# Tuning a minibinder against a response regulator receiver domain

The target is a response regulator receiver domain protein from Pseudomonadota: MPLTILIVEDSEAKLSSIQALLEREITDVSIRTACSVRSAIDDLLEFTPDVIIADMSLPTYDIEVGERGGTPRPFGGIEVFETLERDDVVIPVIVVTSYPLITDGHESLGLKELSKRLASDFPETFEGTVYFDSAYSDWETEISQLMNKVRKKFHGT

The starting design is an 86-residue minibinder: SKYEELKEELKELFDEAENDPDYTDEEFAERLREILEKYLDDDLVEELIEMVEKFLSRDNKEVNFSFMYEDEDGNGHADFRVRLKN

This is the structural model for those sequences.
Amino acid sequence: MPLTILIVEDSEAKLSSIQALLEREITDVSIRTACSVRSAIDDLLEFTPDVIIADMSLPTYDIEVGERGGTPRPFGGIEVFETLERDDVVIPVIVVTSYPLITDGHESLGLKELSKRLASDFPETFEGTVYFDSAYSDWETEISQLMNKVRKKFHGT
Amino acid sequence: SKYEELKEELKELFDEAENDPDYTDEEFAERLREILEKYLDDDLVEELIEMVEKFLSRDNKEVNFSFMYEDEDGNGHADFRVRLKN
């Protein structure tokens, strides 16, 4: 049975990079994608992935069905975690963000505090935060390490 | 908004560094710290400077700095990139 992954990401280039990494490193993988919070939640109603890889800053809706370019909300990805919690669904979530600084007018969060809050608020689902920078490959190693951790949990269970 | 002001100050810094082949790593990091300190608390400024210093320690010295913001007028983002040539 293939490992199933949902990637929630509005940037086509970032999505393509993450997908290429996963397909290169995992022999039997099935990847589904969503470019907004709403489309991700709709996909989760029909399919239960083994792991979610999600951006933090996401638009609420697609522009058109499957069409990218919606206006991201700084913490739109929180709704993915909240939906899982509300529905009592435990799926590991890895956050991948290009923004080392995210602010919503009330507070400013760096990667350390974002990770600390996600771990505190969603301890059963949050697996880690990865900083994506297209000029460097550090994010590849970090995603691979988190994926190995998640896959060990499935084998040990 | 203060984040539009931050965006404008960062643009000025990144443009200056792009146009000056003698711009040093230390000058860039010091100027960036001075800008960020106007808008962010000390712990966050230190975290962001540490990230930038990591980029400056690499052979190509490409610095990316991006942020996502929302204020009373809506949301936006800023994405800055420069390669120091010193």

The binder's first strand pairs with the target's backbone along L101, T103 and G105. Its third helix lies across target P100, L101, S108 through K112, and Y131, and the following loop meets target Y136 and D138.

Every structure and binding effect described here is a computational prediction, not a measurement. Each variant is compared with its parent sequence, the best design so far.

## 1. M to Y at position 68

Q: Binder M68, on the first strand, nestles among target S57, P72, P74, Y99 and I102. Should tyrosine be avoided here?

A: Yes, predicted binding drops sharply. Y68 keeps the backbone pairing and hydrogen-bonds to target P72, but loses S57 and I102. The rigid ring probably fits this hollow poorly.

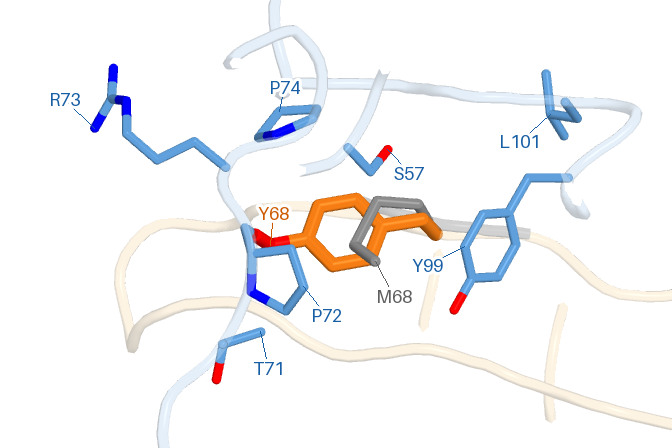
M to Y at position 68, old side chain gray and new orange, with target residues including S57, P72 and Y99 in blue. These views use one predicted model apiece and draw its polar contacts as dashes; only those that persist from model to model count as bonds in the text.

## 2. Y to D at position 3, L to I at 44 and 48

Q: In the binder's helices, Y3 hydrogen-bonds to target T103 and S108, L44 touches target S108 and L109, and L48 covers target P100 and L101. Would one anticipate weaker binding from this variant?

A: Yes, much weaker binding is predicted. I44 keeps its partners, but D3 and I48 only graze the target. Lost packing may be responsible, though no substitution is isolated.

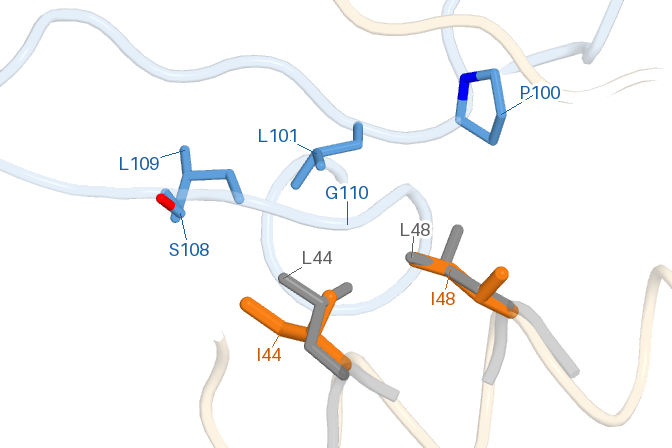
L to I at positions 44 and 48, with target P100, L101, S108 and L109.

## 3. E to K at position 47

Q: Binder E47, on the third helix, hydrogen-bonds to the backbone of target L111 and K112. What is the net effect of lysine?

A: A large predicted loss, with no reliable bound arrangement. Lysine's side chain cannot accept those hydrogen bonds and may repel target K112.

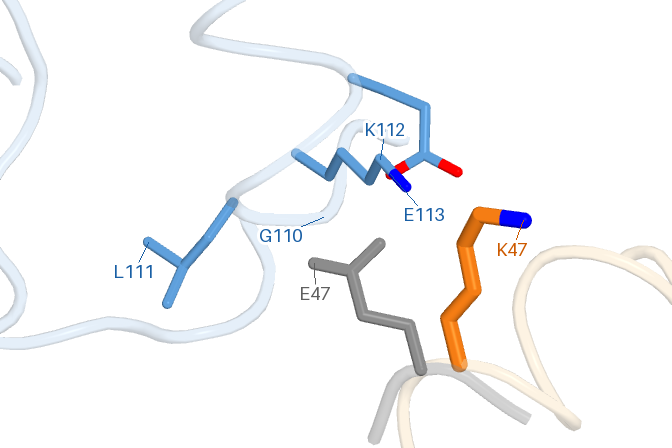
E to K at position 47, with target G110 through E113.

## 4. L to Y at position 44

Q: Binder L44 rests against target S108 and L109. With tyrosine, does the binder become less sticky?

A: Yes, it is predicted to be far less sticky. Its placement becomes uncertain, so crowding by the larger ring is only a guess.

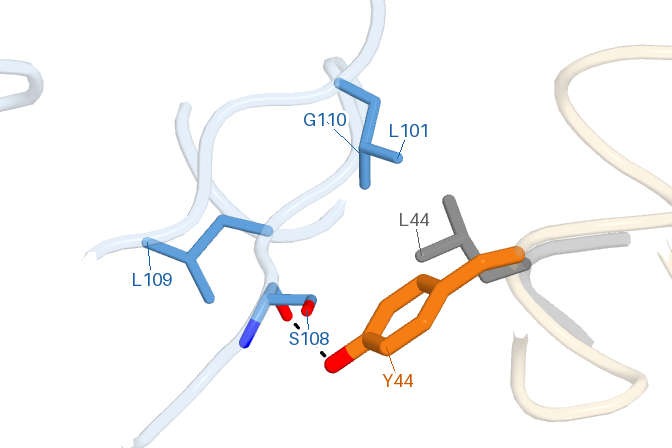
L to Y at position 44, with target L101, S108 and L109.

## 5. E to V at position 47, F to W at 55, K to V at 61

Q: Binder E47 holds the target's backbone, F55 meets target Y131 and Y136, and loop residue K61 brushes target Y136. Is this variant better, worse or the same?

A: Much worse, by prediction, and no dependable complex emerges. Valine cannot make glutamate's side-chain hydrogen bonds, but any of the three substitutions could contribute.

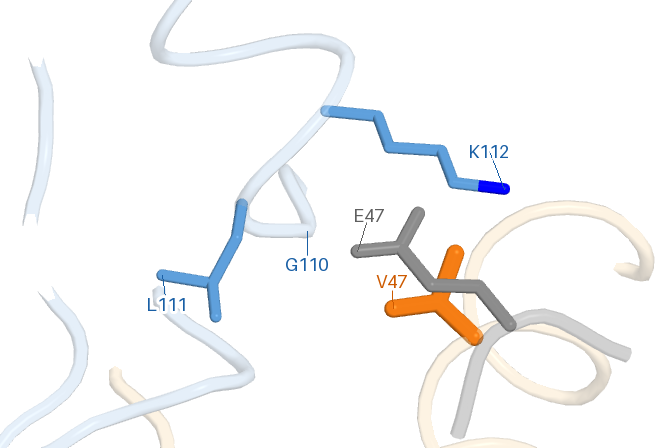
E to V at position 47, overlaid on the parent's pose, with target G110, L111 and K112.

## 6. M to G at position 51

Q: Binder M51, on the third helix, bridges target P100 and Y131. Is glycine an improvement?

A: No, it is a predicted step backward. G51 makes no lasting contact, probably leaving a hydrophobic gap, and glycine may also loosen the helix.

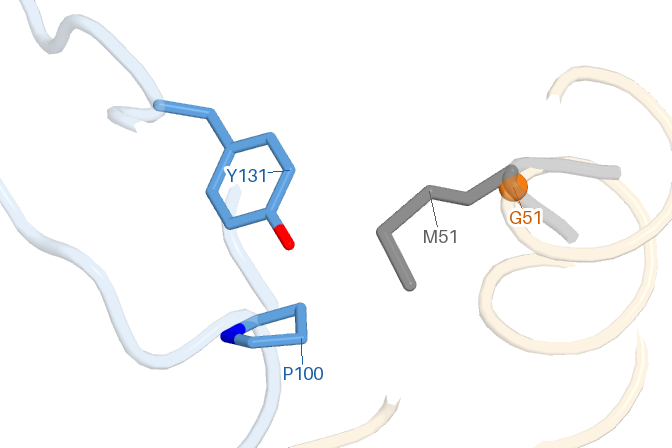
M to G at position 51, with target P100 and Y131.

## 7. L to M at position 40, F to V at 67, M to Q at 68

Q: Binder L40 and F67 both touch target L101, while M68 fills the hollow beside target Y99. Should this combination be avoided?

A: Yes, predicted binding falls steeply. Weaker hydrophobic packing is plausible, but without a trustworthy structure the cause stays open.

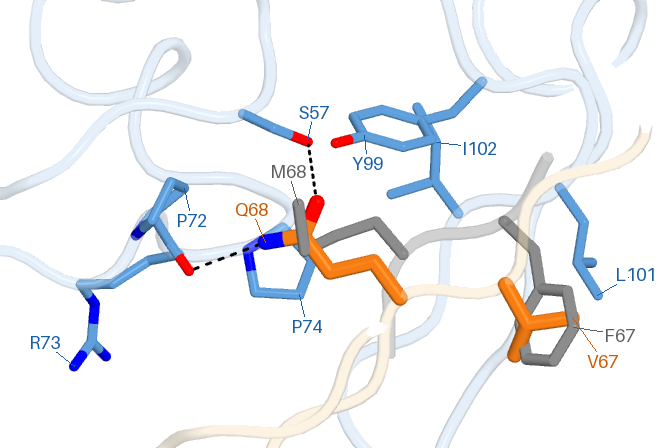
F to V at position 67 and M to Q at 68, with target P74, Y99 and L101.

## 8. S to E at position 66, E to Y at 70, N to G at 75

Q: On the binder's strands, S66 touches target Y99, E70 meets target P74 and D104, and N75 contacts target T71 and P72. Would one anticipate weaker binding from these substitutions?

A: Yes, far weaker binding is expected. E66 and Y70 keep their partners, while G75 loses its packing and hydrogen bond. That loss may matter, but the three effects cannot be separated.

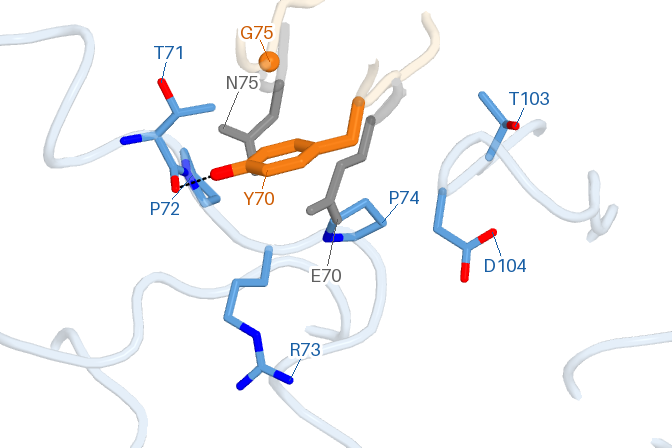
E to Y at position 70 and N to G at 75, with target T71, P72, P74 and D104.

## 9. S to G at position 66

Q: Binder S66, on the first strand, leans on target Y99. What is the net effect of glycine?

A: A predicted gain, making this the parent sequence. G66 only skims target Y99 through L101, but binder E62 now reaches target A135, and binder F65 reaches target P100. Removing the side chain may let the strand settle closer.

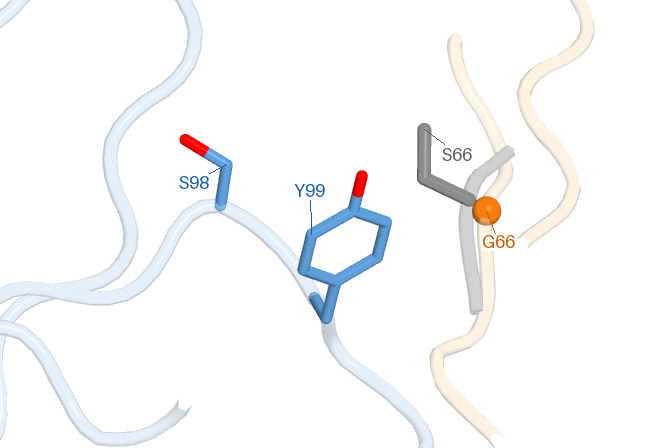
S to G at position 66, with target S98 and Y99.

## 10. L to Q at position 44

Q: Binder L44 lies against target S108 and L109. Does glutamine make the binder less sticky?

A: Yes, far less sticky in the prediction. Q44 hydrogen-bonds to the backbone of target S108 but leaves L109. The polar bond seems a poor trade for hydrophobic contact.

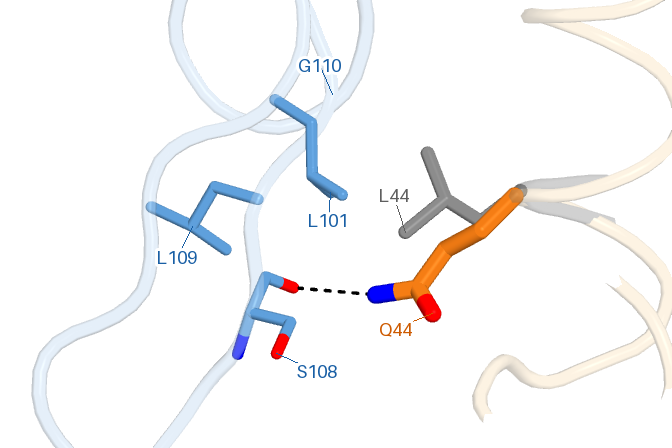
L to Q at position 44, with target S108 and L109.

## 11. R to K at position 81

Q: Binder R81, on the second strand, just reaches target S134. Is lysine better, worse or the same?

A: About the same, as modelled, so the parent sequence stays. K81 has no stable contact, suggesting a peripheral position.

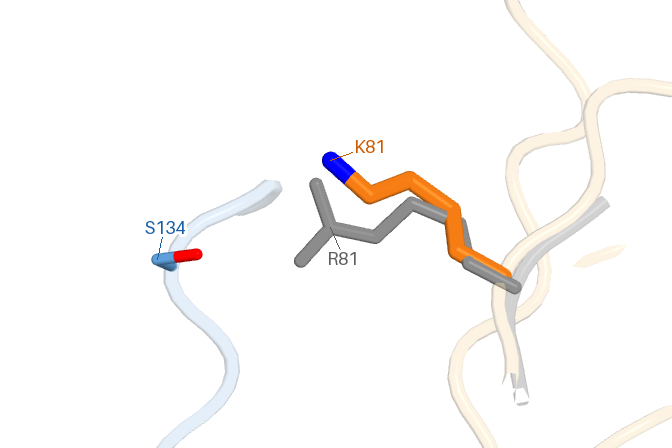
R to K at position 81, with target S134.

## 12. A to D at position 78

Q: Binder A78, on the second strand, lightly touches target Y99. Is aspartate an improvement?

A: No, predicted binding weakens. D78 still brushes target Y99, but binder F65 leaves target P100, and binder E70 loses its backbone bond to target G105. Aspartate suits strands poorly and may distort the sheet.

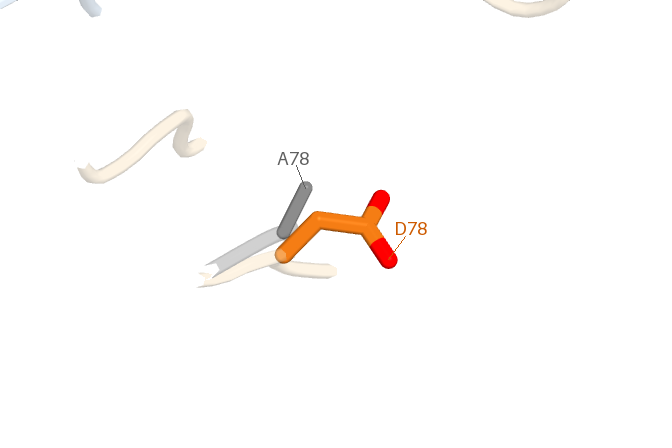
A to D at position 78, with no target residue near enough to draw.

## 13. E to S at position 70

Q: Binder E70 touches target P74 and D104 and pairs with the backbone of target T103 and G105. Should serine be avoided?

A: No, it boosts predicted binding and joins the parent sequence. S70 keeps the same partners, while binder N75 trades a hydrogen bond to target P72 for contact with P74. Removing a negative charge beside target D104 may relieve repulsion.

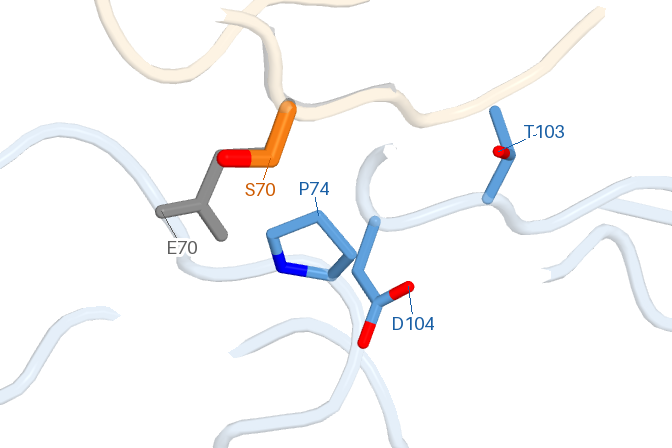
E to S at position 70, with target P74, T103 and D104.

## 14. M to V at position 68

Q: Binder M68 contacts target S57, P72, P74, Y99 and I102. Would one anticipate weaker binding with valine?

A: No, comparable binding is predicted, and the parent sequence stays. V68 loses target P72 and I102 but keeps the rest, including the backbone pairing. Valine's preference for strands may offset its shorter reach.

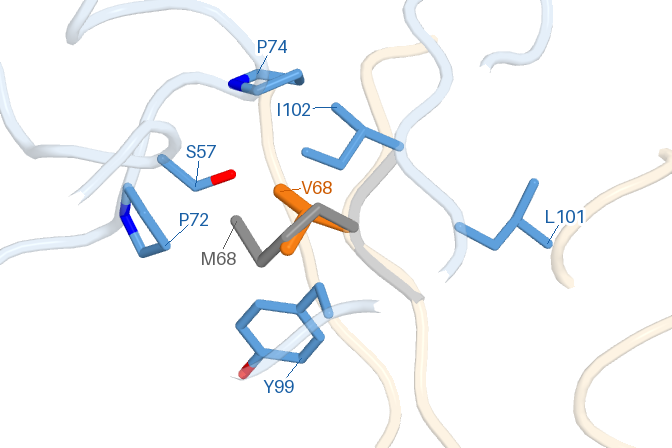
M to V at position 68, with target S57, P74 and Y99.

## 15. L to Y at position 44

Q: Binder L44 still touches target S108 and L109. What is the net effect of tyrosine in the updated parent sequence?

A: Again, a large predicted loss. Like glutamine, Y44 bonds to the backbone of target S108 and gives up L109, suggesting that leucine's fit matters. A new salt bridge from binder E50 to target K112 does not compensate.

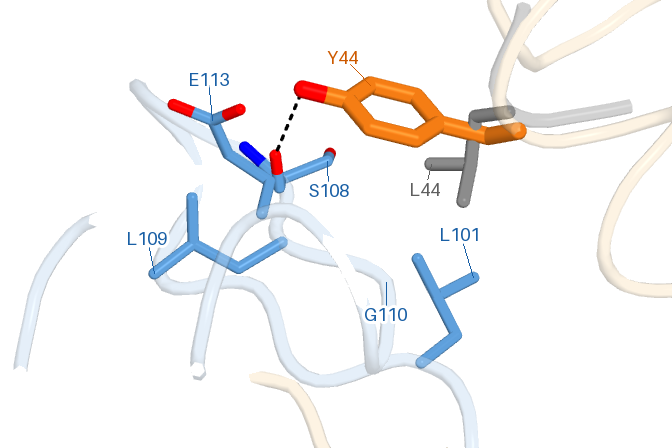
L to Y at position 44, with target S108, L109 and E113.

## 16. F to K at position 55, E to I at 62, M to V at 68

Q: Binder F55 sits against target Y131 and Y136, E62 against target A135, and M68 beside target Y99. Is this variant less sticky?

A: No, it is predicted to be stickier and becomes the parent sequence. K55 keeps both tyrosine contacts, adding a hydrogen bond to target Y131 and a salt bridge to D133. I62 retains glutamate's contacts, and V68 behaves as before. Since valine alone is neutral, the gain probably involves K55, I62 or both.

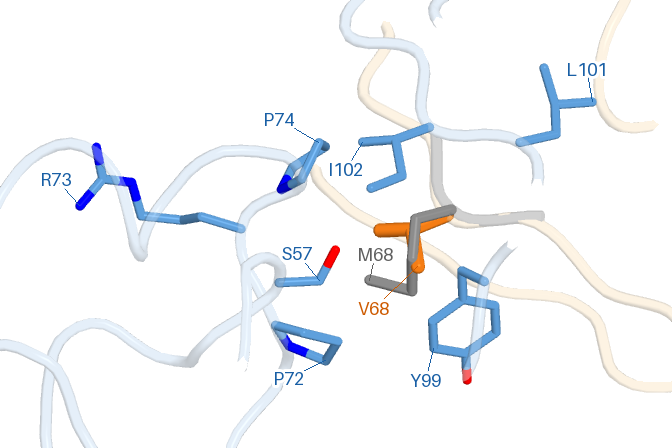
M to V at position 68, with target S57, P74, Y99 and L101.

## 17. E to Y at position 47

Q: Binder E47 still hydrogen-bonds to the backbone of target L111 and K112. Is tyrosine better, worse or the same?

A: Worse, by prediction. Y47 rests on target G110 and L111 but makes neither hydrogen bond, which suggests that packing cannot replace the carboxylate.

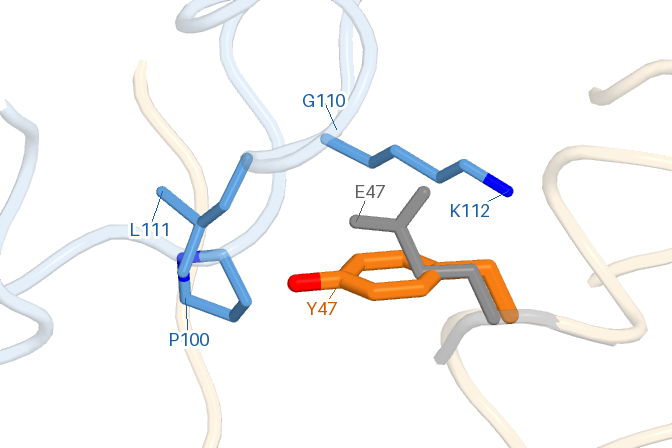
E to Y at position 47, with target G110, L111 and K112.

## What this target wants

The best design carries F to K at position 55, E to I at 62, S to G at 66, M to V at 68 and E to S at 70: SKYEELKEELKELFDEAENDPDYTDEEFAERLREILEKYLDDDLVEELIEMVEKKLSRDNKIVNFGFVYSDEDGNGHADFRVRLKN

It is predicted to bind far better than the starting design, with a confidently modelled interface.

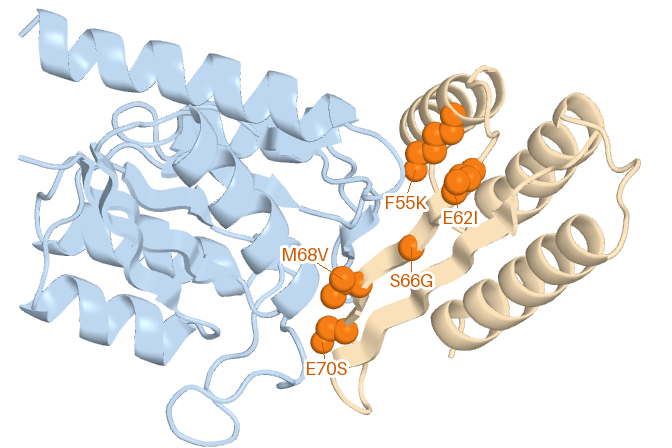
The final complex, target pale blue and binder pale orange, with substituted side chains as orange spheres.

The predictions favor a binder strand paired with target L101 through G105 and carrying compact side chains: glycine at 66, valine or methionine at 68, and serine at 70. On the binder's third helix, they favor hydrophobic L44 and M51, probably L48 too, and E47 to accept hydrogen bonds from the target's backbone. Near target Y131 through Y136, they favor binder K55 and I62, although these are tested only in combination.

They disfavor tyrosine at binder positions 44, 47 and 68, glutamine at 44, lysine at 47, glycine at 51 and aspartate at 78. At 44 and 68 especially, a new hydrogen bond is not predicted to make up for a poorer fit.